Client: What chemical problem does this site pose? The target is a lasso peptide biosynthesis protein from Mammaliicoccus.

Target sequence: MKILYKLIITLAYYFVDYLLKKHTVNQTIDIVNKNKIRPFKNTDKYIEALEETAYKFEKKDMVCLHKALATFLLIKNKEQLTFNIGLSKYNFESHSWITENGLVITDNHEYVKDKYIVIKEVHH

Starting minibinder sequence: HLRPIALRLVREGFRLIAEAADLLAATDLASDADKDELQEAMERRKRLLTEYANAGDDKIEEAVRGAAGIVGGARMLIEIIQ

Consultant: The site mixes greasy side chains, many on strands, with charged groups and polar backbone. A binder has to cover nonpolar surface while compensating any polar group it takes away from water. All structures and binding effects discussed here are computed, and none is measured.

Each step makes one or more replacements in the binder and is compared with the baseline, the best design so far.

Client: What does Asp34→Lys do in helix 2?

Consultant: It leaves predicted binding about the same. Lysine keeps aspartate's contact with target Ile117 and adds a hydrogen bond to the backbone of target Val118, while binder Leu38 reaches target Ile119. These additions bring no clear benefit, so the start remains the baseline.

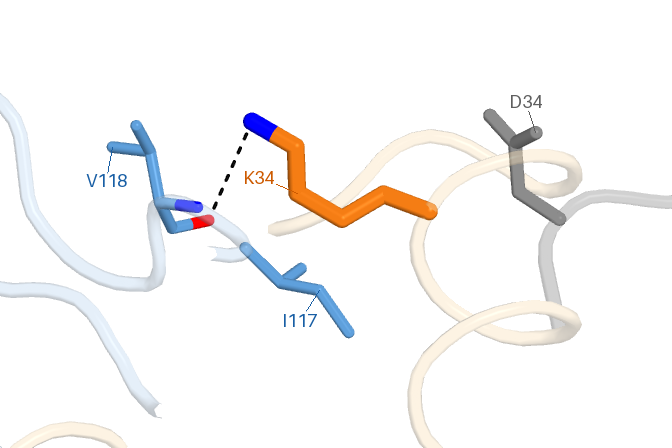
Asp34→Lys beside target Ile117 and Val118, with the old binder laid onto the new pose, the old side chain gray, the new one orange and target residues blue. Throughout, dashed lines are the polar contacts of just the one model drawn; some don't hold up in repeat predictions, and the text doesn't count them.

Client: And Ile80→Tyr, in helix 3?

Consultant: That is predicted to impair binding. Isoleucine rests against target Ile85, Ile119 and Lys120, whereas the variant cannot be placed reliably. A large ring with a polar tip may fit this space poorly.

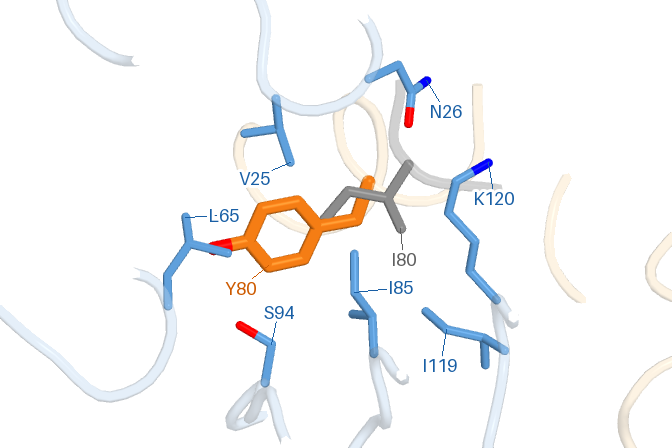
Ile80→Tyr among target residues including Ile85, Ile119 and Lys120.

Client: What about Leu29→Val/Arg45→Tyr, in a loop and helix 2 respectively?

Consultant: The pair scores level with the baseline and is not kept. Valine retains leucine's contacts with target Ile119 and Glu121 and adds Val118. Tyrosine, like arginine, lies against target Asn91 and Phe92, and now hydrogen-bonds to their backbone. The replacements could each be neutral or could offset one another.

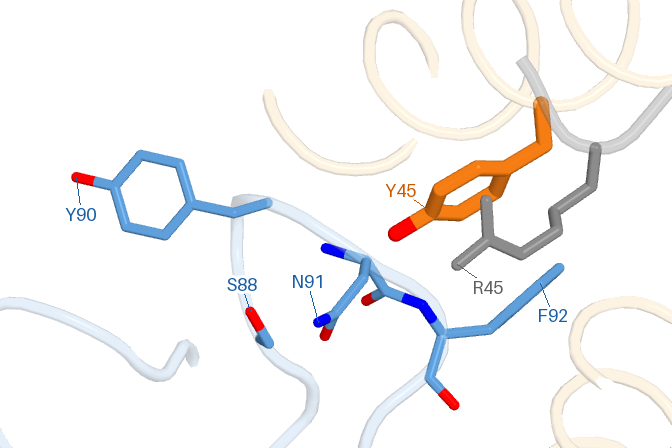
Arg45→Tyr with target Ser88, Tyr90, Asn91 and Phe92.

Client: How does Asp34→Asn/Ile81→Val fare, across helices 2 and 3?

Consultant: It is a poorer predicted binder. Asp34 originally touches target Ile117, and Ile81 only grazes target Ile119. The variant loses a charge and a methylene group, but its pose is uncertain and neither replacement can be singled out.

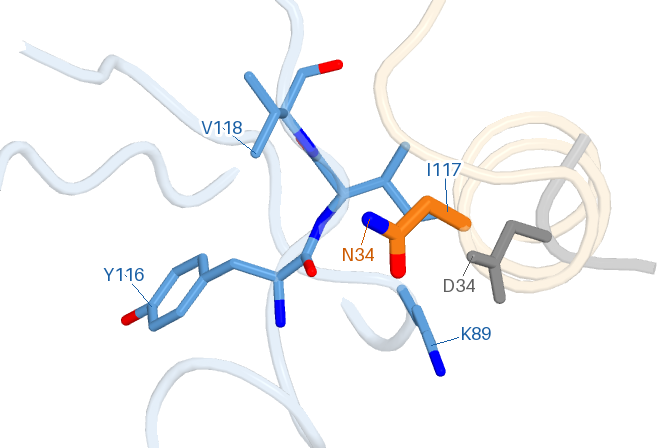
Asp34→Asn near target Lys89, Tyr116, Ile117 and Val118, with the variant laid onto the earlier pose.

Client: Does reversing a charge in helix 2, Glu37→Lys, matter?

Consultant: The modelled interaction holds steady. Glutamate forms a salt bridge with target Lys89, while lysine merely touches that residue. The bridge seems to contribute little, as is common when water competes for the charges. The baseline stays.

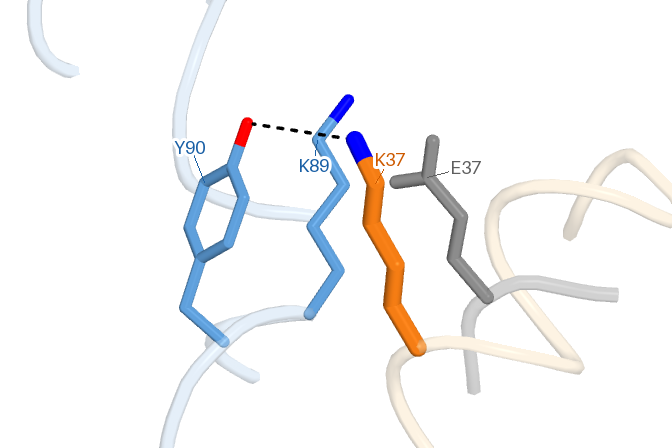
Glu37→Lys beside target Lys89 and Tyr90.

Client: What happens with Leu29→Gln in the loop?

Consultant: The design is less likely to bind, by the model. Leucine leans on target Ile119 and Glu121, but no dependable pose emerges with glutamine. Since valine is tolerated in the earlier pair, this position may prefer hydrocarbon to a polar amide.

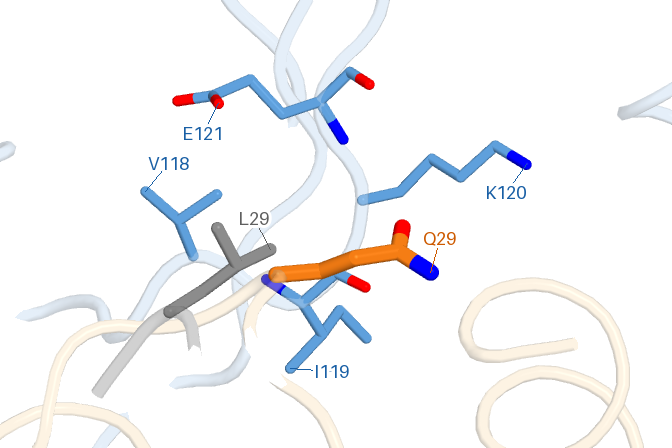
Leu29→Gln near target Val118 through Glu121, with the variant laid onto the earlier pose.

Client: And Ala74→Trp in helix 3?

Consultant: It scores below the baseline. Alanine's methyl group meets target Phe92, and with tryptophan the binder's placement becomes uncertain. Where a methyl already reaches the target, an indole probably lacks room.

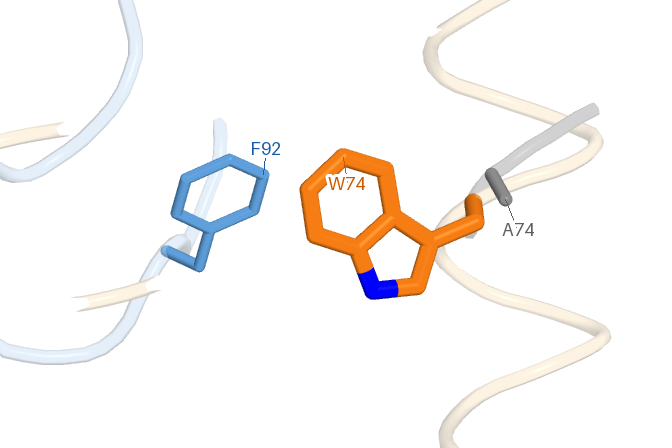
Ala74→Trp next to target Phe92.

Client: What does Arg45→Asp do?

Consultant: Predicted binding hardly moves, so the baseline stands. Aspartate keeps the contact with target Phe92 and loses the one with Asn91. Neither arginine's reach nor its positive charge appears essential.

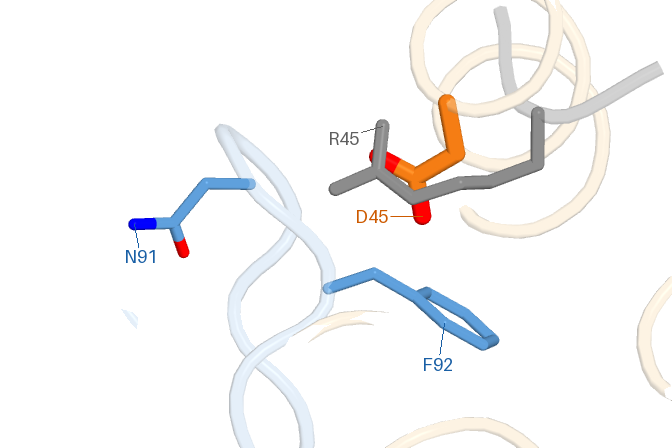
Arg45→Asp with target Asn91 and Phe92.

Client: How about Asp22→Lys/Ala30→Tyr, in helix 1 and the loop?

Consultant: The modelled interaction gets far stronger, and this becomes the baseline. Position 22 has no lasting target contact before or after. Ala30 only brushes target Ile117, whereas tyrosine lies against target Ile119 and hydrogen-bonds to its backbone, serving both the greasy and polar parts of that strand.

Binder Leu38 also gains target Ile119 and binder Ala41 gains target Phe92, while binder Asp34 leaves target Ile117. Tyrosine looks the likelier cause, but this step does not separate the replacements.

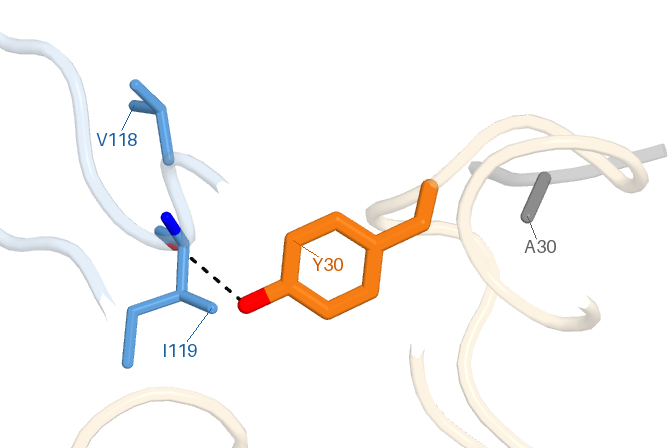
Ala30→Tyr beside target Val118 and Ile119, with the old binder laid onto the new pose.

Client: From that baseline, what does Arg45→Lys give?

Consultant: It scores about the same and is not carried forward. Both positively charged side chains hydrogen-bond to the backbone of target Lys89 and Tyr90 and touch Asn91 and Phe92, so lysine appears to do the same job.

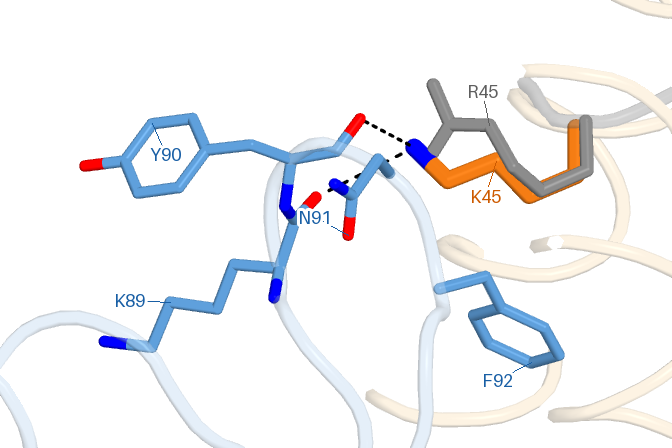
Arg45→Lys with target Lys89 through Phe92.

Client: And Ile80→Ala?

Consultant: This is predicted to impair binding. Alanine still touches target Ile119 and Lys120, but loses Ile85 and the hydrogen bond from its own backbone to target Asn26. Binder Met76 also leaves target Val25. Despite new contacts elsewhere, a methyl seems too small to cover this nonpolar patch.

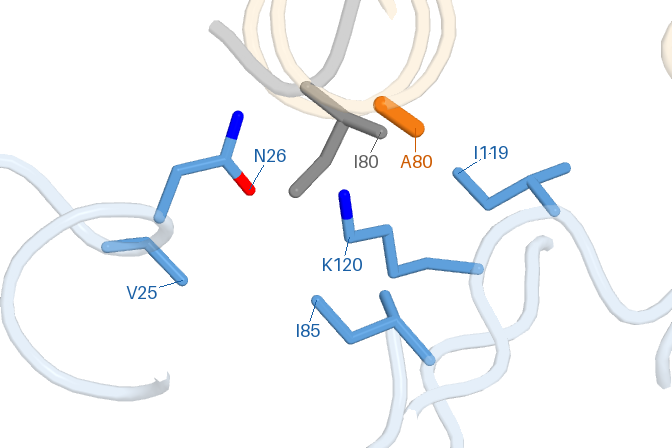
Ile80→Ala among target Val25, Asn26, Ile85, Ile119 and Lys120.

Client: What about Leu77→Met in helix 3?

Consultant: It scores far below the baseline. Leucine spans target Leu87 and Ile119, while methionine keeps only Leu87. Both are hydrophobic and similar in size, which suggests that leucine's branched shape is what fits between those residues.

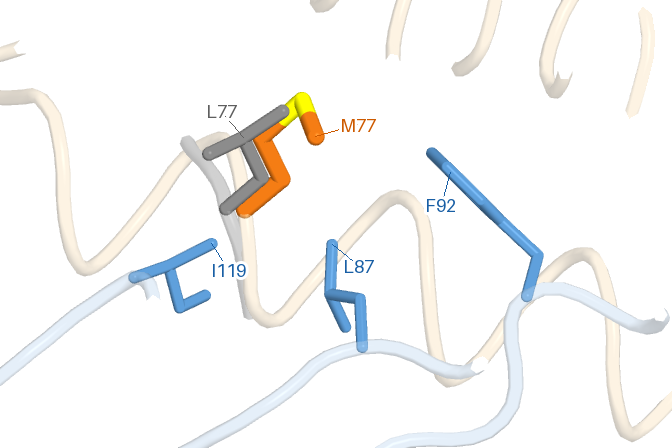
Leu77→Met with target Leu87, Phe92 and Ile119.

Client: What follows from Tyr30→Val?

Consultant: The design is a far poorer predicted binder. Valine makes no persistent target contact, losing both the packing and the backbone hydrogen bond at target Ile119. Binder Leu38 shifts from target Ile119 to Leu87, and binder Ile80 loses its bond to target Asn26. Binder Lys22 is still present, so this supports tyrosine as the main source of the earlier gain.

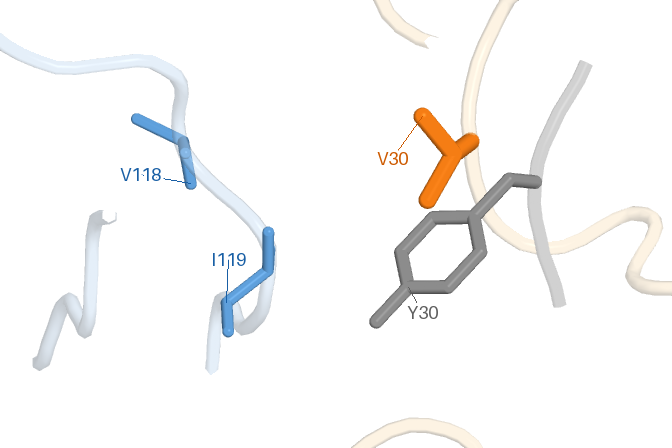
Tyr30→Val beside target Val118 and Ile119.

Client: How does an isomer compare, Ile80→Leu?

Consultant: The modelled interaction gets weaker. Leucine keeps target Ile85, Ile119 and Lys120 and the bond to Asn26, and binder Arg45 even adds packing against target Tyr90. The contacts do not explain the drop. Taken with tyrosine and alanine, it may reflect a need for isoleucine's particular shape.

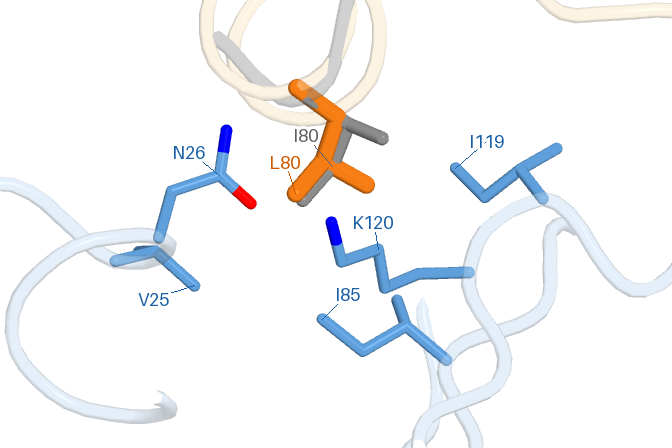
Ile80→Leu among target Val25, Asn26, Ile85, Ile119 and Lys120.

Client: And Leu7→Gln in helix 1?

Consultant: Predicted binding is essentially unchanged. Neither side chain stays in touch with the target, which is probably why the added polarity is tolerated. The baseline keeps leucine.

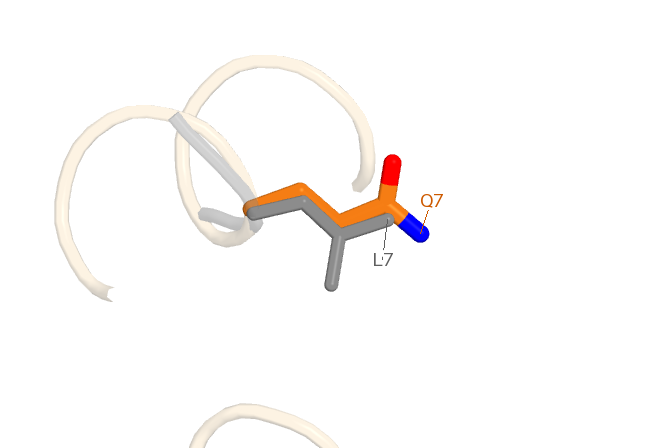
Leu7→Gln, with no target residue close enough to be drawn.

Client: What does Gly73→Met do in helix 3?

Consultant: It makes the design less likely to bind, by the model. Glycine scarcely meets target Leu87 and Phe92, while methionine presses against Phe92 and Ser94. Some contacts appear elsewhere, but hydrogen bonds to target Tyr90 and Asn26 disappear, as does binder Met76's contact with target Val25. The added bulk may wedge the binder into a less favorable position.

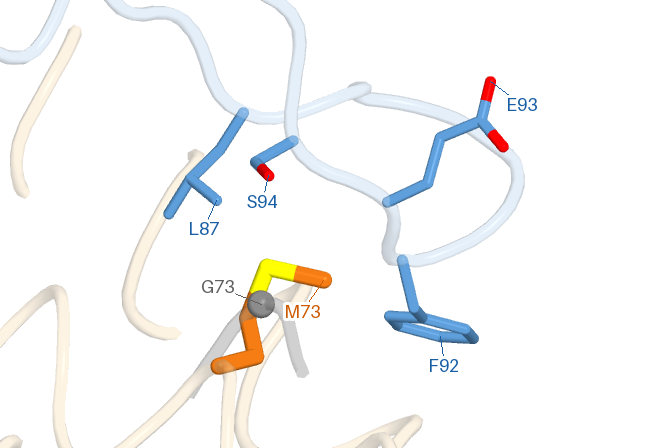
Gly73→Met with target Leu87, Phe92, Glu93 and Ser94.

Client: How about Met42→Ile/Gly73→Tyr, in helices 2 and 3?

Consultant: Together they are predicted to impair binding greatly. Isoleucine loses methionine's contact with target Phe92. Tyrosine reaches target Leu87 and Phe92 and hydrogen-bonds to the backbone of Ser88. Amid other gains and losses, binder Ala41 leaves target Phe92 and binder Met76 again leaves target Val25. Crowding at position 73 would fit both steps, but either replacement could be responsible here.

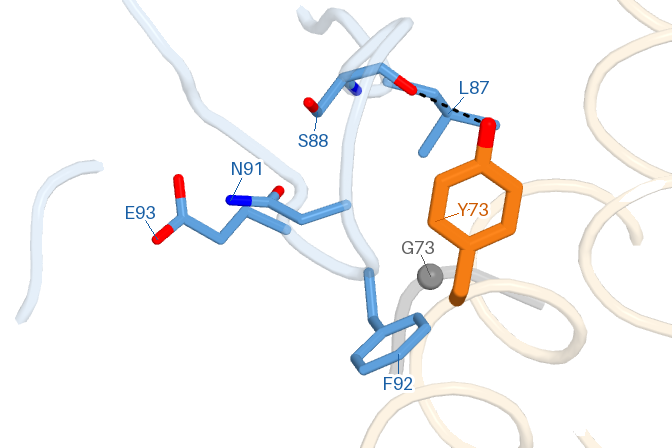
Gly73→Tyr among target residues including Leu87, Ser88 and Phe92.

Client: What does Asp34→Lys do on the present baseline?

Consultant: It is predicted to improve binding and is carried forward. Here aspartate has no sustained target contact, while lysine lies along target Ile117 and hydrogen-bonds to the backbone of Val118. A hydrocarbon stem ending in an amine suits that combination.

The same replacement is neutral in the starting design, where aspartate already touches target Ile117. Its value seems to depend on the surroundings, perhaps on how binder Tyr30 seats the loop.

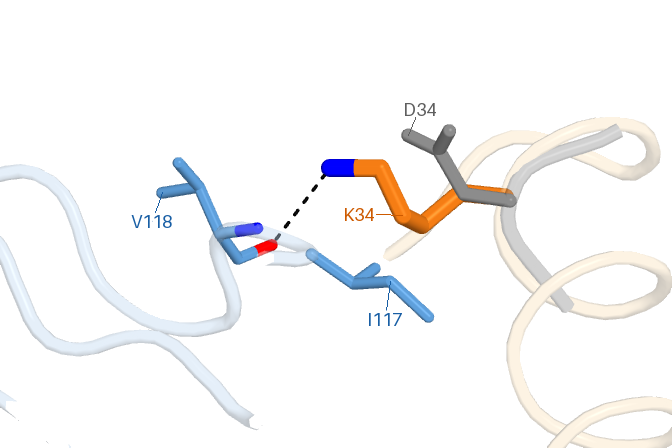
Asp34→Lys beside target Ile117 and Val118.

Client: And Arg45→Ala?

Consultant: That scores above the baseline and replaces it. Alanine keeps target Phe92 but gives up Asn91 and the hydrogen bonds to the backbone of target Lys89 and Tyr90. Other binder residues move in: Arg44 bonds to the backbone of target Lys89, Leu48 meets target Asn91, and Ile70 meets target Phe92.

A small, helix-favoring residue may let them settle around this part of the target. The larger replacements tried here bring no gain, although they are made on different baselines.

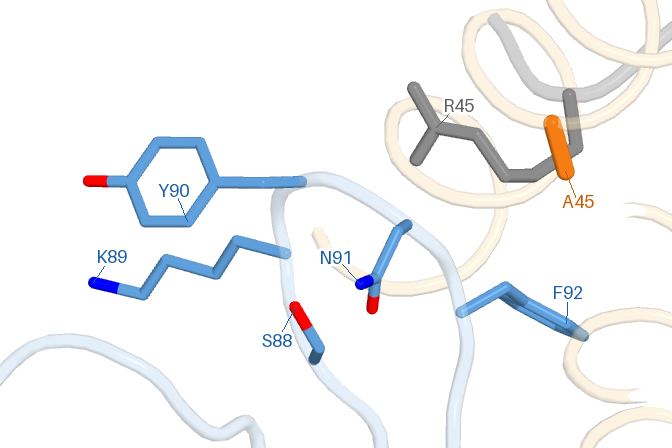
Arg45→Ala with target Ser88 through Phe92.

Client: Which design is best overall?

Consultant: The one carrying Asp22→Lys/Ala30→Tyr/Asp34→Lys/Arg45→Ala. It is a far better predicted binder than the start, and its interface is modelled with confidence.

Final sequence: HLRPIALRLVREGFRLIAEAAKLLAATDLYSDAKKDELQEAMERAKRLLTEYANAGDDKIEEAVRGAAGIVGGARMLIEIIQ

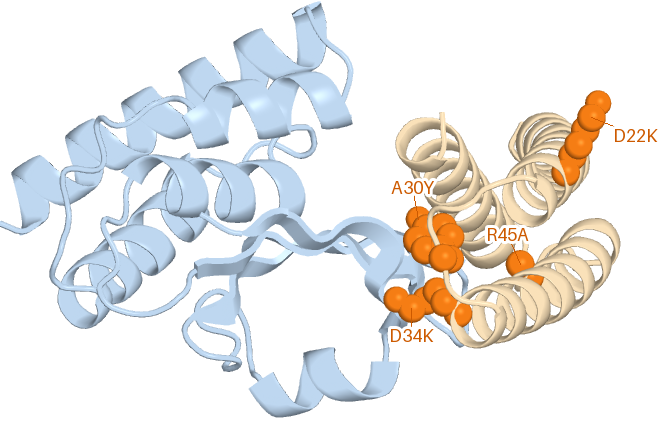
The whole final complex, with the target pale blue, the binder pale orange and side chains that differ from the start as orange spheres.

Client: So what does this target want from a binder?

Consultant: Along the target strand from Ile117 to Ile119, the predictions favor side chains that both cover nonpolar surface and hydrogen-bond to backbone. Binder Tyr30 is the clearest case, joined by Lys34. In helix 3 they favor closely fitting, branched hydrocarbons: Leu77 across target Leu87 and Ile119, and Ile80 against target Ile119 and Lys120.

Around target Phe92, they favor small residues at binder positions 45, 73 and 74, with binder Ala41, Met42 and Ile70 supplying further nonpolar contact. The salt bridge from binder position 37 seems dispensable, and binder Lys22 has no demonstrated role of its own.

They argue against bulk at binder positions 73 and 74, a polar amide at 29, losing tyrosine at 30, and even conservative swaps such as methionine at 77 or leucine at 80.